# Designing a minibinder against a HipA-domain protein from Fibrobacter

The target is a Fibrobacter protein containing a HipA N-terminal subdomain 1, and the sequence here may be just one domain of it. The site is made mostly of strands and their neighboring loops, with a few helical residues.

Target sequence: MNSHKIRSACVFYNNILAGYLLQNSRSYTFLYDSNYVVSQNPSIALDMPKKKRLFRSSYLFPYFQGLLPEGANKAFYCERLGIKRTDKFAMLLNLASHETIGAVTIRERSH

Starting binder: DEELTEELLEEFLDALLDLIELREEENNDKATEILEFELERAERIFQEFASSGNSSSDGSEAFSIIKKMYQEEKEKIKNQ

The predicted pose of the binder on its target:
């Protein structure tokens, strides 16, 4: 059974579309939305300046990792939500779909 | 006929990065060449995927995002 797939999510800053987070079996990609780049809104992280537009990494970018619970809280939410503890992308979608510290939310679709 | 695969996604992402770098260097002739080739290829692949049964998949969302990025780059060049 194929357990790997390409997944995508929309990333919002103060409910304004900032960009997209993509996952495949080997890497994560973050792409800033072009309207966000030219706006006065800030880069979502210091290591992801919006003028570079595109970022790729073999691991989840540190900013997004900081949004995830750890330790006992991680175990609690993963069991409650039926999410594997290794599935950081699913945790982001389920736990960061509403306001987080820093005004960033993460949703499966832009509308 | 190609399917939406991780390897294809990586190819489009690599080309998109090259396109952005060429525009930052103000080499619009090469950027336009890459853009026209990749957009035409993406449209053929998307049409083949759609004609195979109109099924949606997680890959089709990522592919649509990348195609949108190519279309946005096209509009930037057209307006120069």
């Amino acid at each position: 059974m194929n357990s790997h797939k390409i997944r995508s999510a929309c990333v919002f800053y103060n409910n304004i579309l900032a960009g997209y987070l993509l996952q495949n079996s080997r890497s994560y990609t973050f792409l800033y939305d072009s309207n966000y780049v030219v706006s006065q809104n800030p880069s979502i992280a210091l290591d992801m300046p919006k003028k570079k537009r595109l970022f790729r990494s073999s691991y989840l970018f540190p900013y997004f990792q900081g949004l995830l619970p750890e330790g006992a809280n991680k175990a609690f939410y993963c069991e409650r939500l039926g999410i594997k503890r290794t599935d950081k992308f699913a945790m982001l979608l389920n736990l960061a779909s509403h306001e987080t510290i820093g005004a960033v939310t993460i949703r499966e679709r832009s509308h | 006929d190609e399917e939406l695969t991780e390897e294809l996604l990586e190819e489009f992402l690599d080309a998109l990065l090259d396109l952005i770098e060429l525009r930052e260097e103000e080499n619009n002739d090469k950027a336009t060449e890459i853009l026209e080739f990749e957009l035409e290829r993406a449209e053929r692949i998307f049409q083949e995927f759609a004609s195979s049964g109109n099924s949606s998949s997680d890959g089709s969302e990522a592919f649509s995002i990348i195609k949108k990025m190519y279309q946005e780059e096209k509009e930037k060049i057209k307006n120069q």

Hydrophobic and aromatic target residues such as I6, Y20, L31 and L54 share the site with polar N24, S25 and S34 and charged D33, R53 and R56. The 80-residue binder meets this surface with helices 1 and 3.

All structures and binding effects here are predictions from modelled interfaces, and none is measured. Each step makes one mutation in the incumbent, the best binder so far.

## Step 1: E7Q

Is binding impaired by E7Q?

Result: No, it is predicted to be preserved. In helix 1, binder E7 forms a salt bridge with target R26, while neutral glutamine finds no lasting partner. That bridge appears dispensable, and the starting design remains the incumbent.

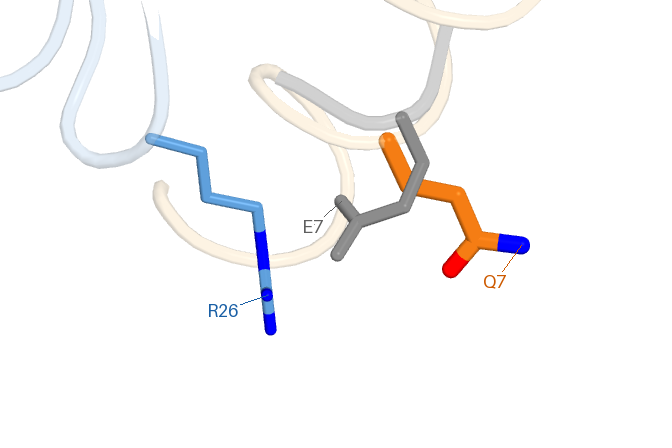
The E7Q site and target R26, with the old side chain gray, the new one orange and target residues blue. These views use one predicted model apiece and draw its polar contacts as dashes; the text goes by what most predictions agree on, which may be fewer bonds.

## Step 2: L17Y

Claim: the L17Y variant and the incumbent bind about equally. True or false?

Result: True, by prediction. This helix 1 leucine only grazes target L54. Tyrosine rests against it more fully, and binder E72 settles against target S34, but the added contact brings no clear benefit. Leucine stays.

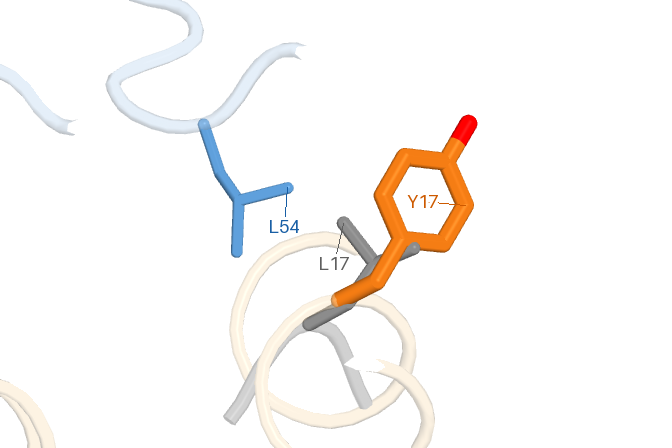
L17Y beside target L54.

## Step 3: E10N

Does E10N retain, exceed or fall short of the incumbent's binding?

Result: It is predicted to fall short. From helix 1, binder E10 hydrogen-bonds to target N24 and S27 and forms a salt bridge with target R56. Shorter, uncharged asparagine manages only a hydrogen bond to that arginine. Although binder E61 gains a hydrogen bond to target S8, the lost reach and charge probably matter more, and E10 is kept.

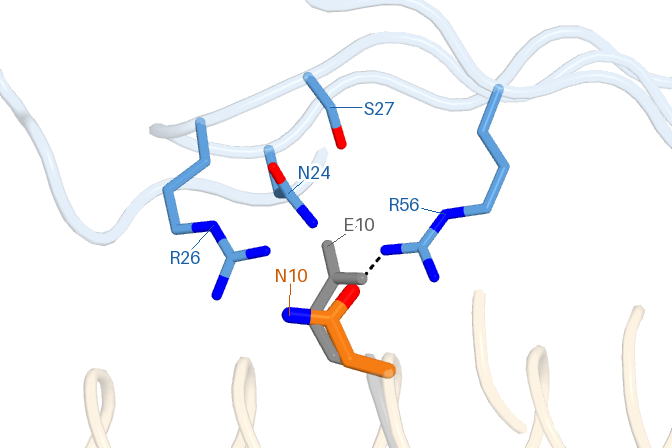
E10N with target N24, R26, S27 and R56.

## Step 4: G59P

Does G59P weaken binding?

Result: No, modelled binding holds about level. Glycine and proline alike just brush target I6 from helix 3. Proline restricts the backbone far more, but this position seems to tolerate it. The incumbent is unchanged.

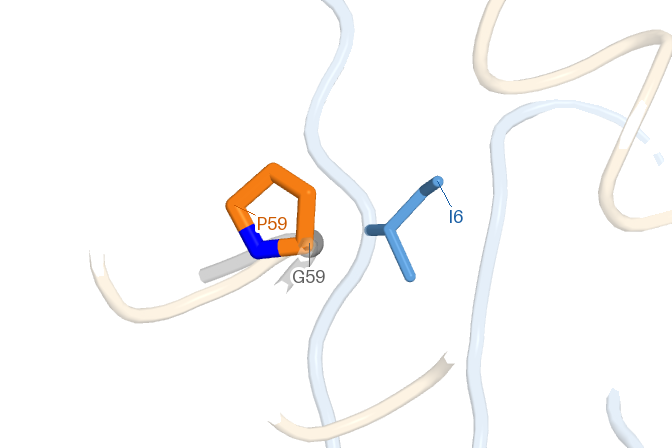
G59P near target I6.

## Step 5: E72Q

True or false: the E72Q variant and the incumbent bind about equally?

Result: False; the variant is predicted to bind better. Binder E72, in helix 3, has a salt bridge with target R53 and a hydrogen bond to target S34, but it also lies near the negative charge of target D33. Glutamine gives up the bridge, hydrogen-bonds to D33 and the S34 backbone, and nestles against S34.

An amide can donate hydrogen bonds where a carboxylate only accepts them, so the likely gain is that a repelling neighbor becomes a partner. E72Q is carried forward.

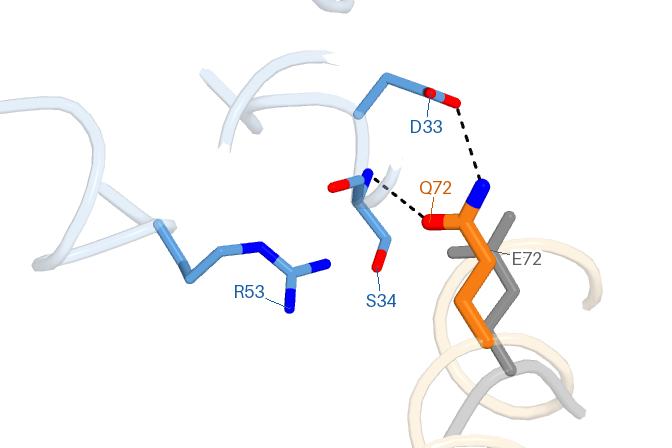
E72Q among target D33, S34 and R53.

## Step 6: K76I

Does K76I match, surpass or trail the incumbent?

Result: It surpasses it by a large predicted margin. Binder K76, a turn further along helix 3, holds a positive charge close to target R53. Isoleucine is uncharged and makes only light contact with target S34 and R53. Meanwhile, binder L17 closes against target L54, and binder Q72 adds a hydrogen bond to target S34.

Since isoleucine itself touches so little, relief of repulsion is the most plausible cause. The incumbent now carries E72Q + K76I.

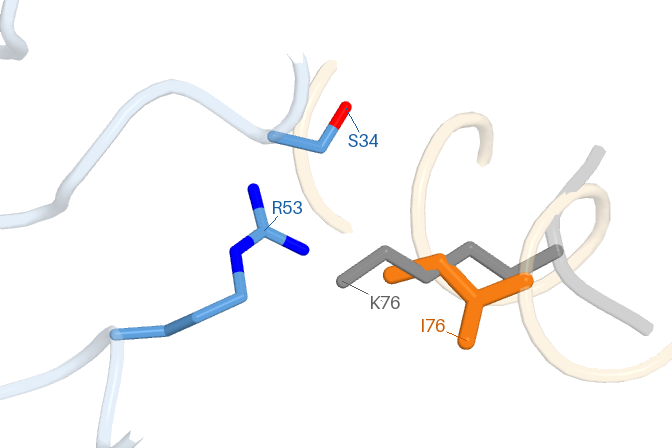
K76I with target S34 and R53.

## Step 7: E61N

Is binding impaired by E61N?

Result: Yes, severely, in the prediction. Binder E61, in helix 3, merely skims target S8 and R109. Asparagine hydrogen-bonds to S8 and to the backbones of target S8 and E108. However, the binder repositions: its E6 loses contact with target N24 and the S25 backbone, its L13 leaves target T29, and its R23 approaches the like-charged target R53. The new bonds apparently cannot repay these losses, so E61 stays.

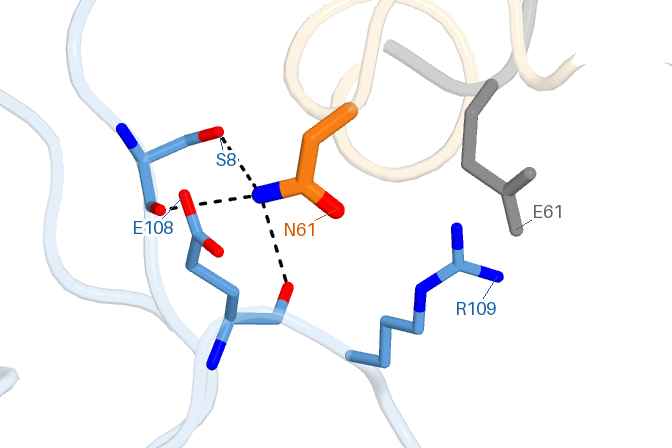
E61N with target S8, E108 and R109, the old binder overlaid on the new pose.

## Step 8: E36I

Claim: E36I leaves binding about where it is. True or false?

Result: False; the variant is expected to bind worse. Neither side chain at this helix 2 position keeps contact with the target. Still, the binder moves, and its E6 trades contacts with target I6, N24 and S25 for target K5 and the I6 backbone. The contacts do not explain why so remote a mutation does this, and it is dropped.

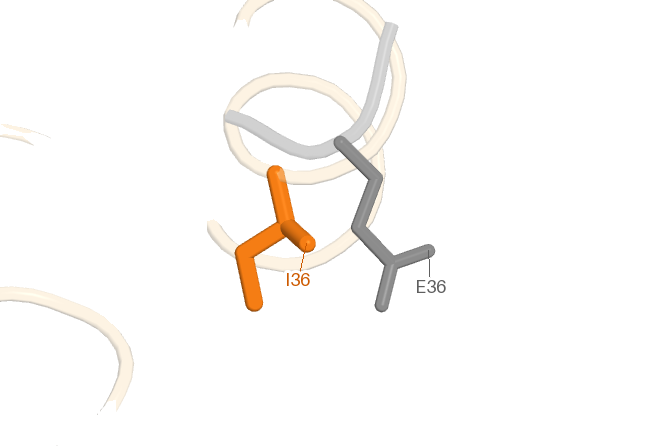
E36I, with no target residue near enough to be drawn.

## Step 9: L13F

Does L13F retain, exceed or fall short of the incumbent's binding?

Result: It falls far short in the model. Binder L13, in helix 1, lies against target T29 and R56, whereas phenylalanine meets target I6 and L22. The binder slides, its L17 taking over the vacated surface and its E6 losing contacts with target I6, N24 and S25. The ring may be too bulky for the original fit. Leucine is kept.

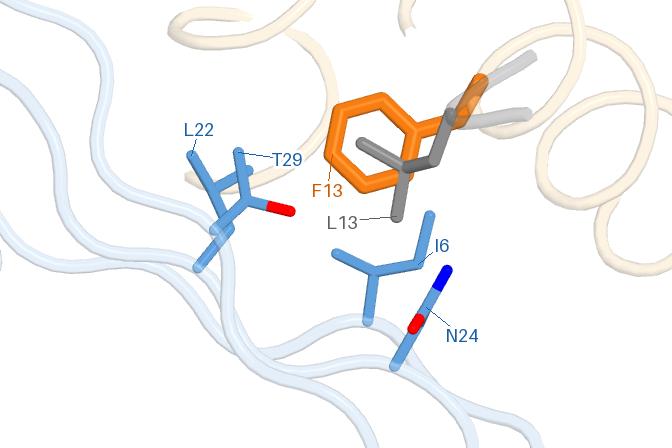
L13F with target I6, L22, N24 and T29, the old binder overlaid on the new pose.

## Step 10: D14E

Does binding suffer with D14E?

Result: Yes, it is predicted to weaken. Both acids form a salt bridge from helix 1 to target R56, and glutamate adds a hydrogen bond to target N24. Yet the binder sits differently, and its E6 gives up contacts with target I6, N24 and S25. Even one extra methylene seems to upset the spacing, so D14 remains.

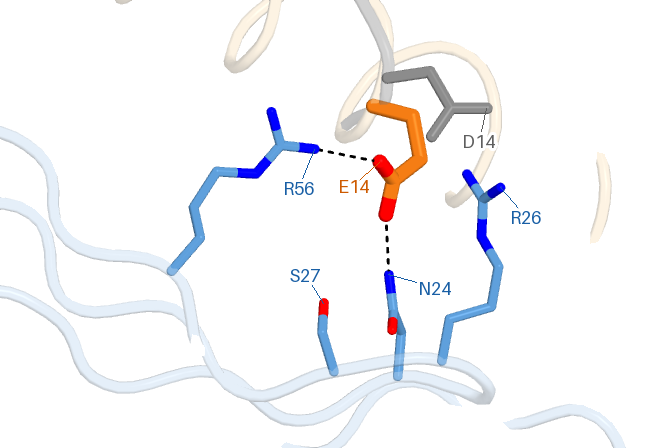
D14E with target N24, R26, S27 and R56, the old binder overlaid on the new pose.

## Step 11: E3K

True or false: the E3K variant binds about as well as the incumbent?

Result: False; its computed binding is much worse. Binder E3, in the N-terminal loop, has no stable partner on the target, and lysine only grazes target H4. The binder is displaced, again at the expense of its E6 contacts. Reversing a charge near this basic target surface may be unfavorable, though no direct contact shows it. The mutation is discarded.

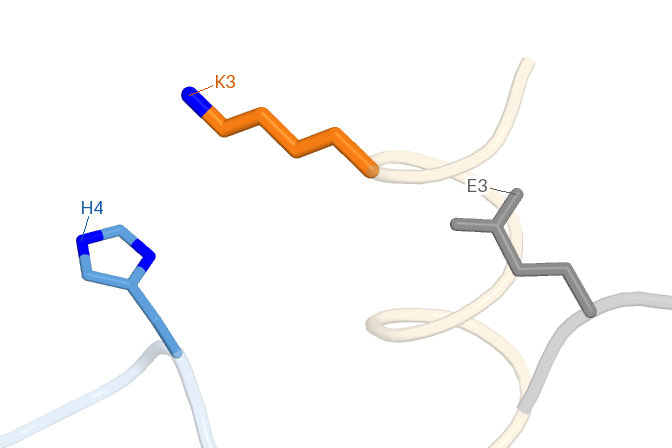
E3K near target H4, the old binder overlaid on the new pose.

## Step 12: L13W

Does L13W equal, beat or lag behind the incumbent?

Result: It is predicted to lag far behind. Tryptophan keeps leucine's contact with target T29, loses target R56 and reaches target I6 and L22. As with phenylalanine, the binder moves and its E6 is pulled from its usual partners. Both rings suggest that this spot suits a smaller aliphatic side chain, and L13 stays.

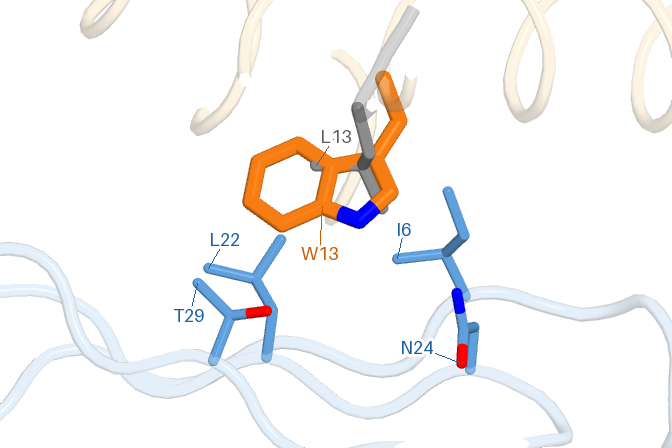
L13W with target I6, L22, N24 and T29, the old binder overlaid on the new pose.

## Step 13: I20D

Is binding impaired by I20D?

Result: Yes, the predicted loss is large. Binder I20, in helix 1, covers target L54. Aspartate abandons it and hardly reaches target K52 and R53, forming no salt bridge, while binder Q72 loses hydrogen bonds to target S34 and R53. Nearby positive charges seem no substitute for hydrophobic packing. I20 is kept.

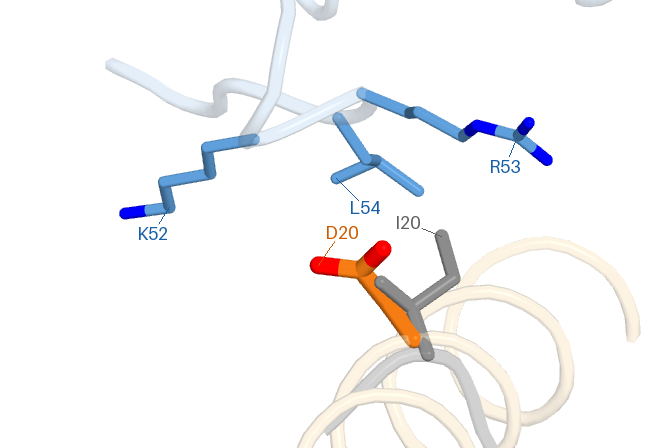
I20D with target K52, R53 and L54.

## Step 14: L16Y

Claim: the L16Y variant and the incumbent bind about equally. True or false?

Result: False; the variant is modelled as binding far worse. Binder L16, in helix 1, also rests on target L54. Tyrosine keeps that contact and adds a hydrogen bond to target S34, but binder I20 moves off L54 and binder Q72 loses its bond to target R53. The ring probably crowds its neighbors, and the incumbent stands.

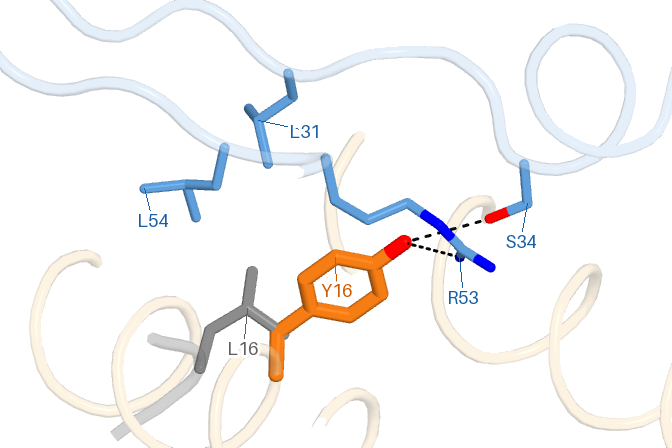
L16Y with target L31, S34, R53 and L54.

## Step 15: L4I

Does L4I retain, exceed or fall short of the incumbent's binding?

Result: It is predicted to retain it. Binder L4, in the N-terminal loop, has only a glancing contact with target I6, and isoleucine has none that persists. Little seems to depend on that contact, and with no clear gain, leucine stays.

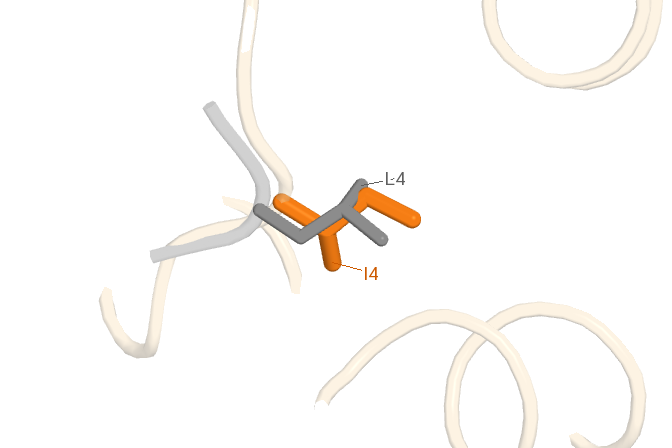
L4I, with no target residue within drawing range.

## Step 16: E6Y

Does E6Y harm binding?

Result: Yes, predicted binding declines. Binder E6, early in helix 1, fits against target H4, I6, N24 and S25, hydrogen-bonding to the serine's side chain and backbone. Tyrosine merely brushes H4. The binder changes position, and its E10 loses bonds to target N24 and R56. Glutamate appears to anchor this end of the helix, and it is kept.

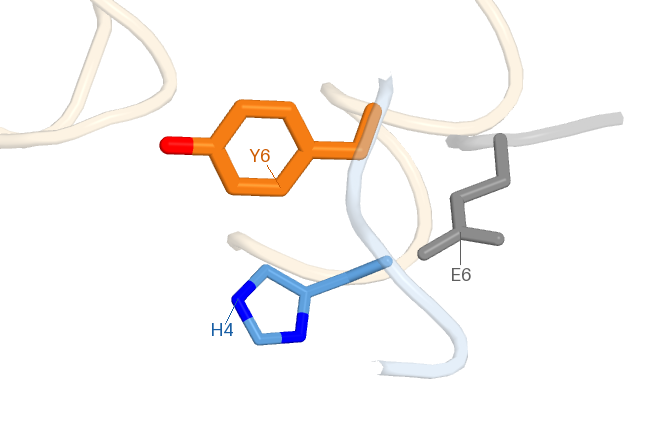
E6Y near target H4, the old binder overlaid on the new pose.

## Step 17: Q72A

True or false: the Q72A variant and the incumbent bind about equally?

Result: False; the variant is predicted to bind much worse. In the incumbent, Q72 hydrogen-bonds to target D33, S34 and R53, bonds that alanine's methyl group cannot make. Binder K68 also loses its links to target Y20 and D33, and binder M69 leaves target Y20. Being uncharged is evidently not enough at position 72: the amide itself seems to matter. Q72 remains.

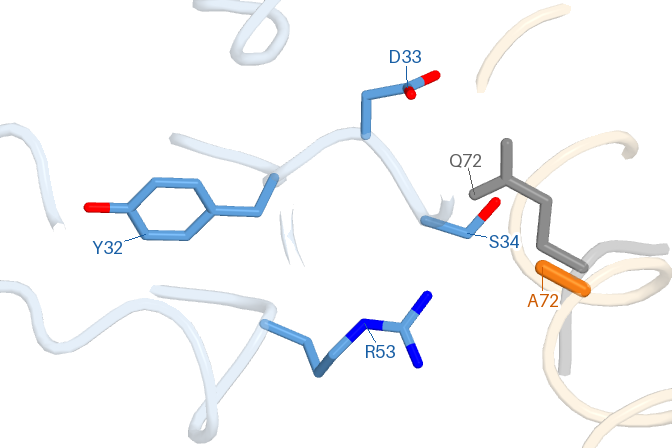
Q72A with target Y32, D33, S34 and R53.

## Step 18: L16F

Does L16F match, surpass or trail the incumbent?

Result: It trails by a wide computed margin. Phenylalanine contacts target R53 as well as leucine's partner, target L54. Binder I20 again leaves L54, binder K68 loses its salt bridge with target D33, and binder Q72 loses a bond to target S34. Because tyrosine fares similarly, ring bulk is a likelier cause than the hydroxyl. L16 is kept.

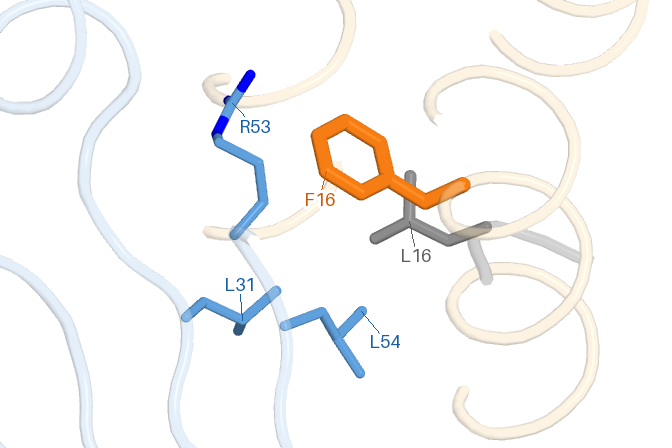
L16F with target L31, R53 and L54.

## Step 19: E24W

Is binding impaired by E24W?

Result: Yes, it is predicted to be greatly impaired. Binder E24, late in helix 1, just reaches target K51. Tryptophan spreads over target V37, K52 and R53, but the binder shifts and its E6 loses contacts with target I6, N24 and S25. New packing at one end of the helix seems to cost the fit at the other, so the mutation is set aside.

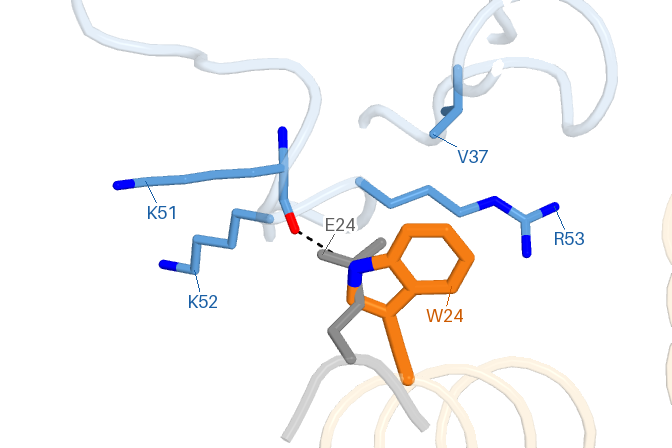
E24W with target V37, K51, K52 and R53, the old binder overlaid on the new pose.

## The overall best design

The best design is E72Q + K76I. It is predicted to bind far better than the start, and its interface is modelled with confidence.

Final binder: DEELTEELLEEFLDALLDLIELREEENNDKATEILEFELERAERIFQEFASSGNSSSDGSEAFSIIKKMYQQEKEIIKNQ

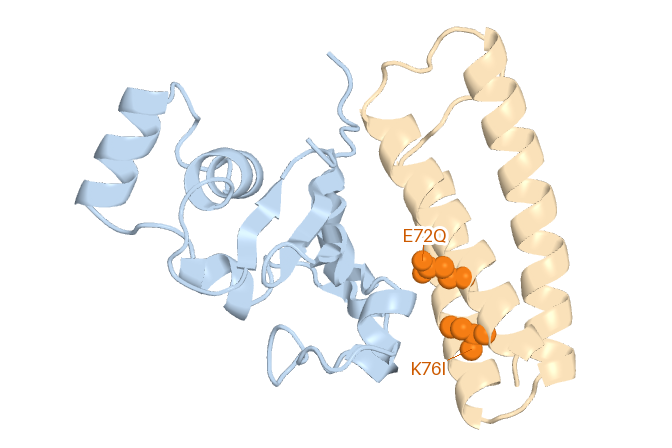
The final complex, with the target pale blue, the binder pale orange and the side chains that differ from the start as orange spheres.

## What this target wants

On binder helix 1, the predictions favor glutamate at 6 for the target's loop around S25, and glutamate at 10 and aspartate at 14 for target R56. They favor aliphatic side chains in between and beyond: L13 against target T29, and L16 and I20 against target L54. Position 17 also meets L54 and tolerates tyrosine.

On binder helix 3, they favor glutamine at 72, bonding to target D33, S34 and R53, and uncharged isoleucine over lysine at 76. Binder I65, I66 and M69 cover target Y20, L22 and L31, while binder K68 and E73 pair with target D33 and R53, respectively, though no step mutates these positions.

The predictions disfavor like charges facing target D33 or R53, aromatic rings at binder positions 6, 13, 16 and 24, and aspartate at 20. They also warn against mutations that unseat binder E6, even from the periphery: every variant that repositions the binder is predicted to bind worse, whatever new contacts it makes.